Student: A lone tryptophan sits in a loop at the site on this target, a bacterial pyridoxamine 5'-phosphate oxidase N-terminal domain-containing protein.

The target sequence is MVSISAPVQTLLGTDAVAHCWTMNKNGTPQVSVVWVIAQGDEILFGTDAHSQKALNLRRDPKVVLSIKDTERNERGYQRHLVIRGTARIEVGPDPALMDQLARKYTGLTHHPLALRDSPTCAVVRVTIDRISGVGPWIDEIDLTESLERVPQLS

The starting 87-residue minibinder is SEDKRMLRKAETLLDTIKELEEMAKDDDDDDDNKEELKQQKEIHKVAFKEMIKEFVRNSPKYENLLKALDNDDATVSDLEKYIKELK

Predicted structure:
Amino acid sequence: MVSISAPVQTLLGTDAVAHCWTMNKNGTPQVSVVWVIAQGDEILFGTDAHSQKALNLRRDPKVVLSIKDTERNERGYQRHLVIRGTARIEVGPDPALMDQLARKYTGLTHHPLALRDSPTCAVVRVTIDRISGVGPWIDEIDLTESLERVPQLS
Amino acid sequence: SEDKRMLRKAETLLDTIKELEEMAKDDDDDDDNKEELKQQKEIHKVAFKEMIKEFVRNSPKYENLLKALDNDDATVSDLEKYIKELK
């Protein structure tokens, strides 16, 4: 079980969107954009239960979330958070969560979409298996180490 | 300020809308994947419009913008113009 460190909590508290990677049935990746929030040591987002990402995650719960930070490291590489996790899906309306996400990303007090109250609303809960990416994500130690010094070949 | 923070959030939403539009143009991608990206784009457009409406609803100088925000067919170019009116 991977805990969410303070720098990770800080990034997850911003309005940076997450790119969500799921596996299609044919083995190709699907990438979509999700609004995320941390709750305890889990990462949550909402979707429609019939969305492609929800169908994918029911079949294969492996998920990758990528979140870009505004900072660059000393070598000019963009700081970003990569979360590899395992998804659980809970179907049913969750207006409190949807409103919390809307406040975070837009400042609106209520989520503006019908999904908020829909019986096909789905909350995806991501348990973190691994954290990586350029930045201070693990034990507040900046992961901008020598692995980023790969020589140019072309 | 609160105005500066709202404008930054609106710009971030617009960037996301642009990204989704580009992602949906990949001719090699599955039709279902592209359709989901198009639906996500429309969802973010709704959020963008509602955020701008809330910001301007009590300001008489933005009356024409408020009327324009009711346009369901707004393009990315239209949304860019709406942000420029706020700057």

How do they meet?

Tutor: Two binder helices lie across the site around that tryptophan, the target's W35. Every structure and binding effect here is computed, and no binder has been made or tested. Each variant is compared with the template, the best design so far.

Student: The binder's E36 hydrogen-bonds to target Q30 and the backbone of Q52 and K53, and salt-bridges K53. Its L37 grazes target V31 and S32, and its E54 rests on target L108. Do E36L, L37K and E54T hurt binding?

Tutor: Yes, badly, in the prediction. No reliable pose emerges. Leucine cannot make glutamate's polar bonds, so E36L is the likeliest cause, though it isn't isolated.

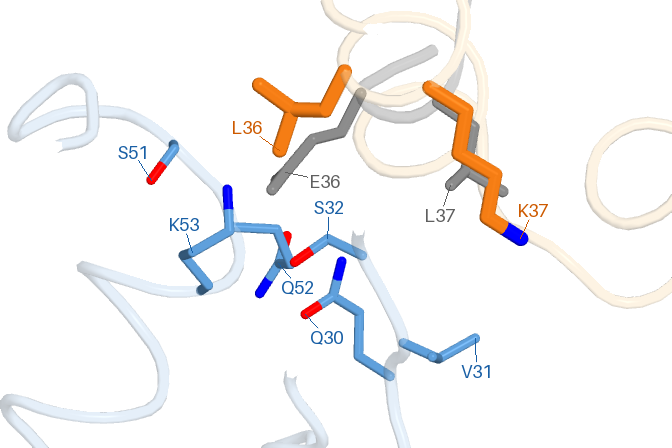
E36L and L37K near target Q30, Q52 and K53, with old side chains gray, new ones orange and target residues blue. These views use one predicted model apiece and draw its polar contacts as dashes; the text follows the consensus of the predictions, so the two can differ.

Student: Binder D30 has no steady partner, H44 packs against and hydrogen-bonds to target W35, and E50 lies on target P112. Should D30N, H44D and E50N count as a gain?

Tutor: No, predicted binding falls. D44 and N50 only brush the target. The binder's A47 also loses W35, and its Q40 loses target V33. Thinner packing probably outweighs a new hydrogen bond from binder N33 to target Q30.

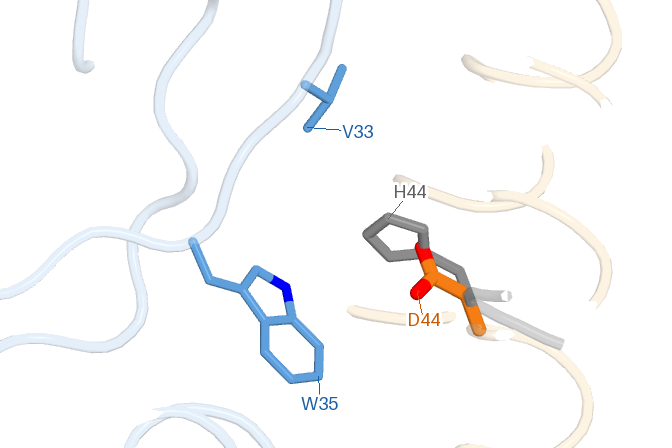
H44D beside target V33 and W35.

Student: Binder T12 skims target D15, D32 skims target Q52, and A47 touches target W35. Would T12K, D32P and A47I disrupt binding?

Tutor: No, they are predicted to enhance it, and this becomes the template. K12 salt-bridges D15, while I47 reaches target W35, P112 and L113. P32 makes little contact, and binder N33 gains a hydrogen bond to target V31's backbone. Charge pairing and fuller hydrophobic packing plausibly both help, even though binder H44 lets go of W35.

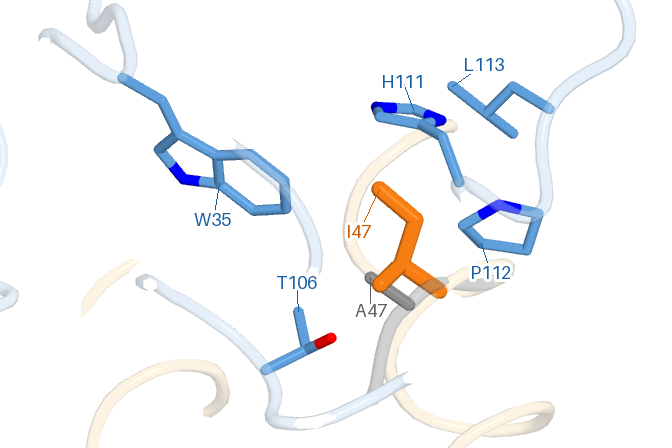
A47I among target W35, P112 and L113.

Student: Next come M23E, N33T, E36D and E54M. The old methionine touches target H19 and V31, the asparagine Q30 and V31, and the glutamates hold their original sites. Is this a downgrade?

Tutor: Yes, a large predicted one. M54 keeps target L108, but E23 and T33 lose V31, and D36 hardly reaches Q30 or Q52. Aspartate keeps the charge yet seems too short for glutamate's bonds.

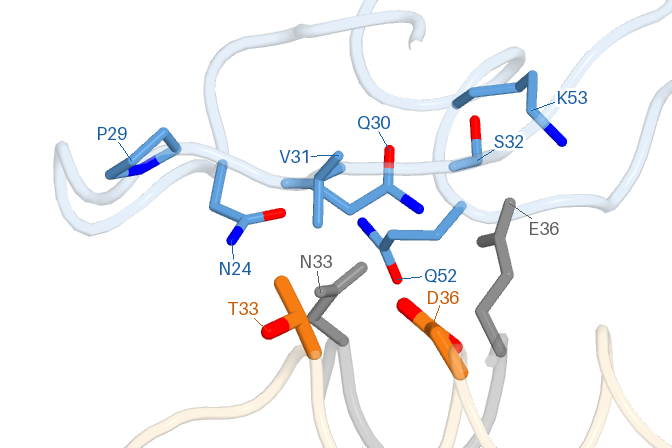
E36D and N33T near target Q30, V31, Q52 and K53.

Student: Binder L13 grazes target W35, L20 sits on V33, I47 fills its hydrophobic patch, and M51 touches T106 and L108. With L13Q, L20I, I47W and M51F, is the binder stronger or weaker?

Tutor: Much weaker, as modelled. I20 keeps target V33, Q13 picks up T106, W47 adds H111, and F51 loses T106. The contacts don't explain so large a drop, though two bulky rings may fit poorly.

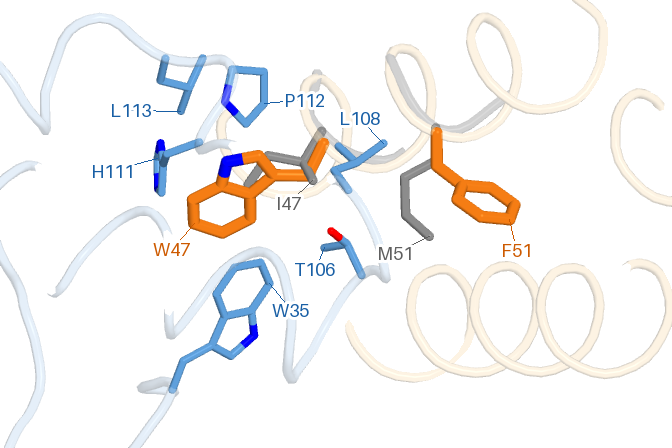
I47W and M51F by target W35, T106, L108 and H111.

Student: Binder K12 pairs with target D15, L20 touches V33, L37 skims V31 and S32, and E50 touches P112. Do K12R, L20Y, L37Y and E50W hurt?

Tutor: No, predicted binding is essentially unchanged, so the template stays. R12 keeps the salt bridge, W50 keeps P112, and the tyrosines hydrogen-bond to the target backbone at V33 and V31. Binder M23, N33 and E36 each lose a contact, perhaps cancelling the gains.

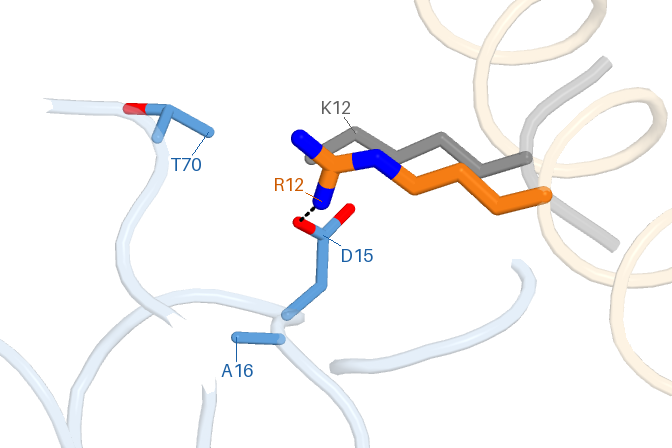
K12R beside target D15 and A16.

Student: Are L37A, V46I and E50D a gain? Binder V46 lies against target L113, L37 still skims V31 and S32, and E50 still meets P112.

Tutor: No, they lose predicted binding. D50 keeps P112, but A37 falls out of contact and I46 only grazes L113. Binder E36 also loses part of its hold on target Q52 and K53, suggesting a less snug helix.

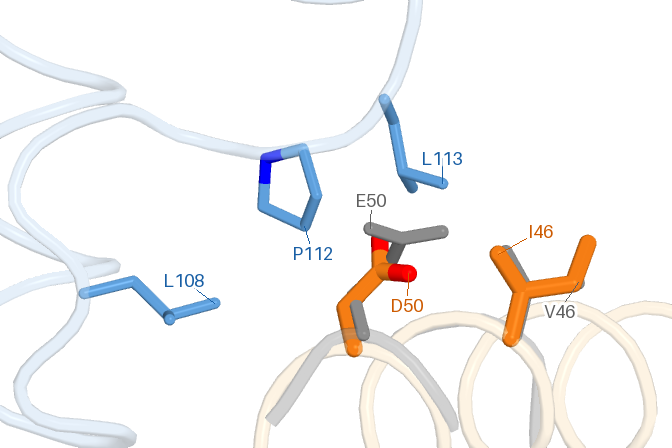
E50D and V46I near target P112 and L113.

Student: Binder K4 and R5 have no steady partners, and M6 brushes target T106 and G107. Would K4E, R5E and M6L disrupt binding?

Tutor: No, it looks undisturbed in the model, and the template stands. L6 still brushes T106. E5 comes near the like-charged target D15, but this fringe appears tolerant.

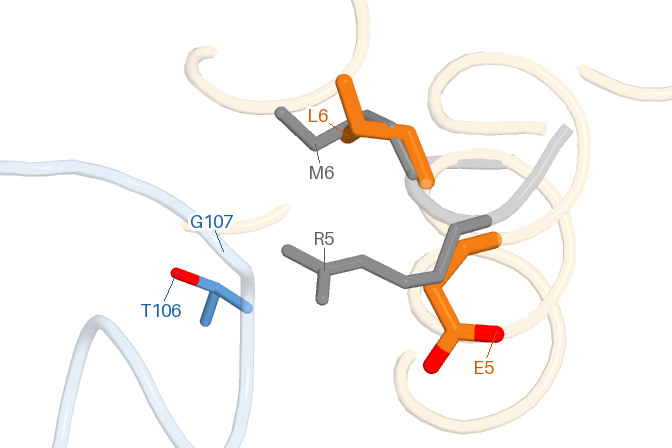
M6L and R5E with target T106 and G107.

Student: Binder N33 contacts target Q30 and V31, E36 has its polar network, and M51 spans T106 and L108. Are N33R, E36F and M51Q a step down?

Tutor: Yes, a steep predicted fall, with no trustworthy pose. Phenylalanine cannot replace the carboxylate's bonds, although the other two swaps may contribute.

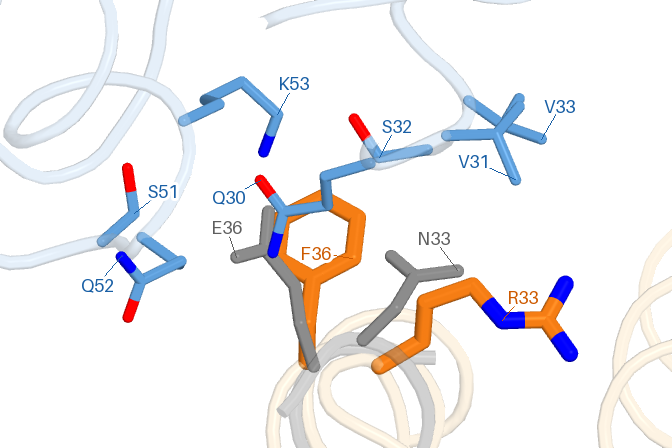
E36F and N33R overlaid on the template's pose, near target Q30, V31, Q52 and K53.

Student: Binder K9 salt-bridges target D15, hydrogen-bonds to K104's backbone and rests on T106. N33 and L37 border target V31, and I47 lies against W35, P112 and L113. Stronger or weaker with K9Q, N33T, L37Q and I47V?

Tutor: Far weaker by prediction, and the binder finds no dependable placement. Glutamine at 9 gives up the charge and valine trims the hydrophobic side chain, so either could matter.

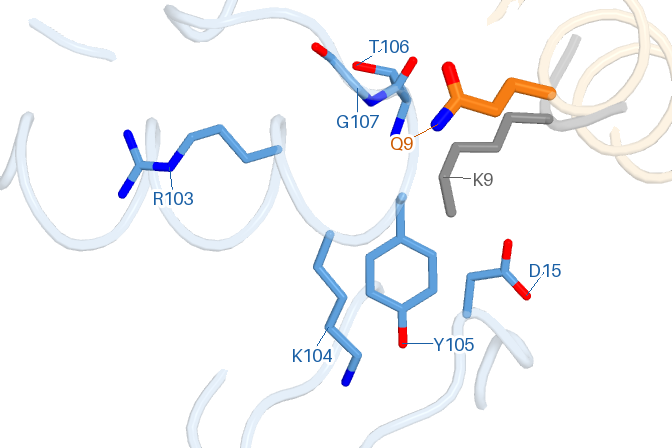
K9Q overlaid on the template's pose, near target D15, K104 and T106.

Student: Do K9Y, E50I and M51D hurt? They replace that same lysine and the binder's contacts with target P112, T106 and L108.

Tutor: Yes, the predicted damage is severe, again without a credible pose. Losing the lysine is a shared suspect, but a charged aspartate beside target L108 could also be costly.

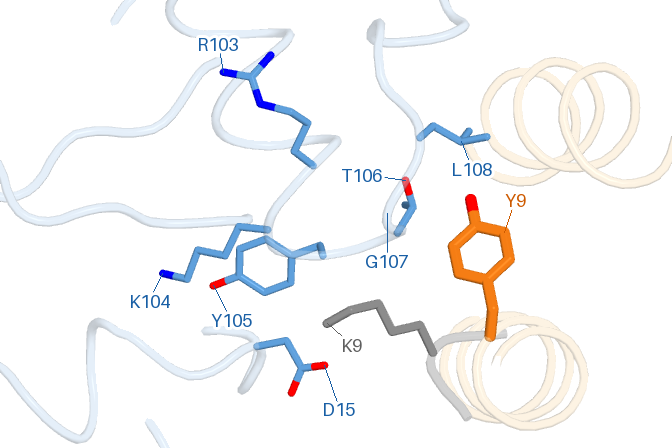
K9Y overlaid on the template's pose, near target D15, K104 and T106.

Student: Binder L13 skims target W35, M23 touches H19 and V31, and E54 touches L108. Do L13R, M23L and E54W amount to a gain?

Tutor: No, a large computed loss. R13 hydrogen-bonds to target Y105's backbone and W54 keeps L108, but L23 loses contact, and binder N33 and E36 each give up an interaction. Leucine may lack the reach needed at 23.

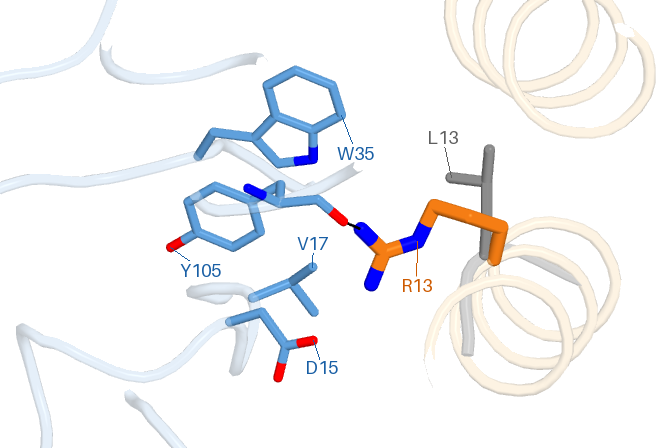
L13R near target W35 and Y105.

Student: Would E36H, I43W and M51Y disrupt things? Binder I43 lies on target L113, E36 bonds to Q30, Q52 and K53, and M51 meets T106 and L108.

Tutor: Yes, heavily, the model says. H36 rests on target Q30 and S32 without the polar bonds, W43 hardly meets L113, and Y51 keeps both partners. Extra packing elsewhere apparently cannot repay the lost network.

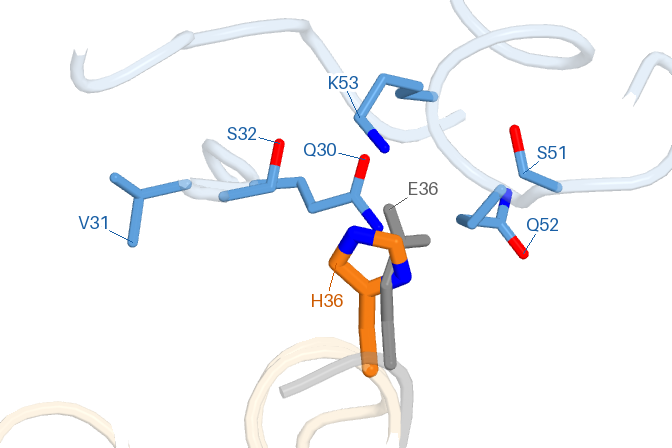
E36H near target Q30, S32, Q52 and K53.

Student: Binder M23 touches target H19 and V31, I43 touches L113, and the binder's own K53 has no steady partner. Should M23F, I43D and K53R be considered a downgrade?

Tutor: No, a predicted upgrade, and the new template. F23 and D43 keep the same partners, R53 stays free, and binder E50 adds target L108. The ring may cover V31 well, but the contacts don't single out a cause.

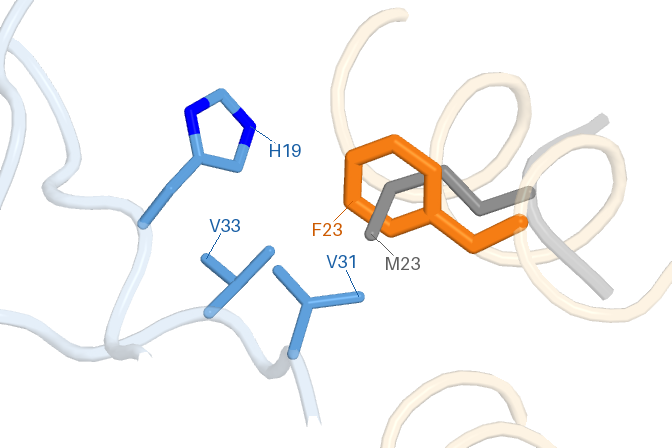
M23F beside target H19, V31 and V33.

Student: Binder E36 retains its network, V46 touches target L113, and E50 spans L108 and P112. Which describes E36P, V46F and E50L, stronger or weaker?

Tutor: Weaker, in the prediction. F46 adds target P112 and L50 keeps both partners, but P36 merely rests on Q52. The missing polar bonds probably outweigh the added packing.

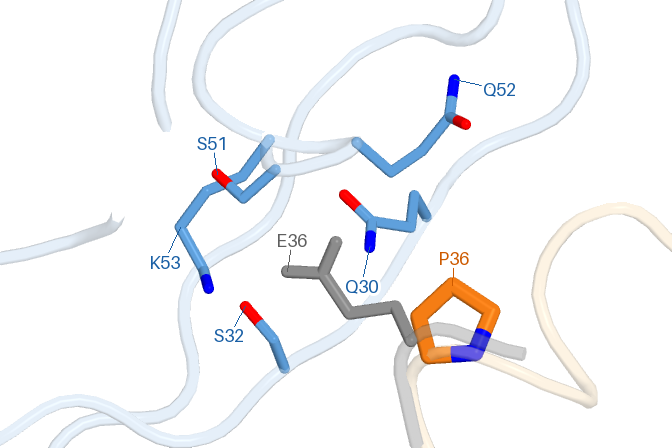
E36P near target Q30, Q52 and K53.

Student: Do K12M, E19K, E36V and E54L hurt? Binder K12 pairs with target D15, E19 hydrogen-bonds to H19, E36 ties down Q30, Q52 and K53, and E54 touches L108.

Tutor: Yes, predicted binding drops sharply, and no convincing pose remains. Several polar links are altered together, so the blame may be shared.

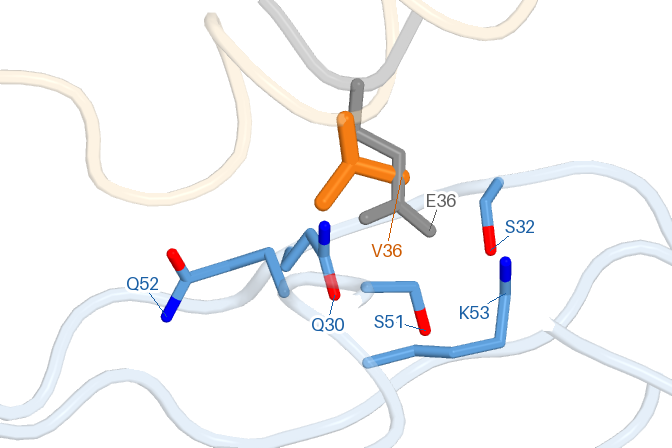
E36V overlaid on the template's pose, near target Q30, Q52 and K53.

Student: Binder D3 and A10 have no steady contacts, F23 covers target H19 and V31, and P32 now touches Q52. Are D3K, A10L, F23M and P32D a gain?

Tutor: Yes, a predicted gain, and they are kept. K3 and L10 stay off the target, M23 keeps only V31, and D32 grazes Q52. The contacts don't explain it, though the binder's helices might be more stable. The two reversions suggest that neither F23 nor P32 is essential.

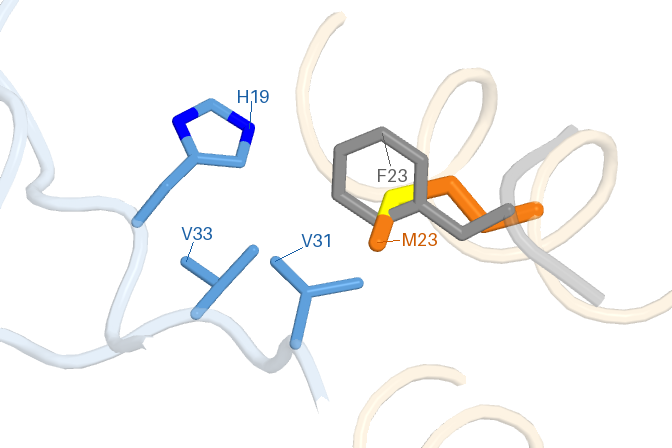
F23M beside target H19, V31 and V33.

Student: Which design comes out best overall?

Tutor: This last one, predicted to bind far better than the start, with a confidently modelled interface. It carries D3K, A10L, T12K, I43D, A47I and K53R.

Its sequence is SEKKRMLRKLEKLLDTIKELEEMAKDDDDDDDNKEELKQQKEDHKVIFKEMIREFVRNSPKYENLLKALDNDDATVSDLEKYIKELK

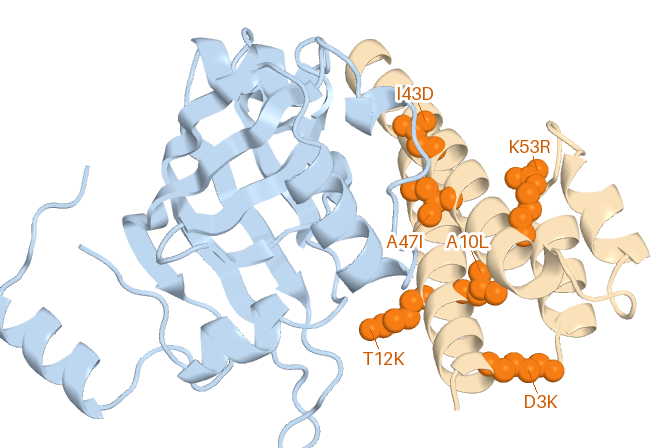
The whole final complex, with the target pale blue, the binder pale orange and the side chains that differ from the start as orange spheres.

Student: What does this target want from a binder?

Tutor: The predictions favor two polar anchors with snug packing between them. One is glutamate at binder position 36, reaching target Q30, Q52 and K53. The other is positive charge around target D15, supplied by binder K9, R8 and a lysine or arginine at 12. They also favor a medium-sized hydrophobic residue such as isoleucine at 47, against target W35, P112 and L113, and methionine at 51, against T106 and L108. Methionine or phenylalanine at 23 covers target V31, while binder E19 holds target H19, and binder L20 and Q40 meet target V33.

They disfavor replacing binder E36, even with aspartate, giving up K9, or placing bulky rings at 47 and 51. Those swaps always come with others, so each warning is an inference.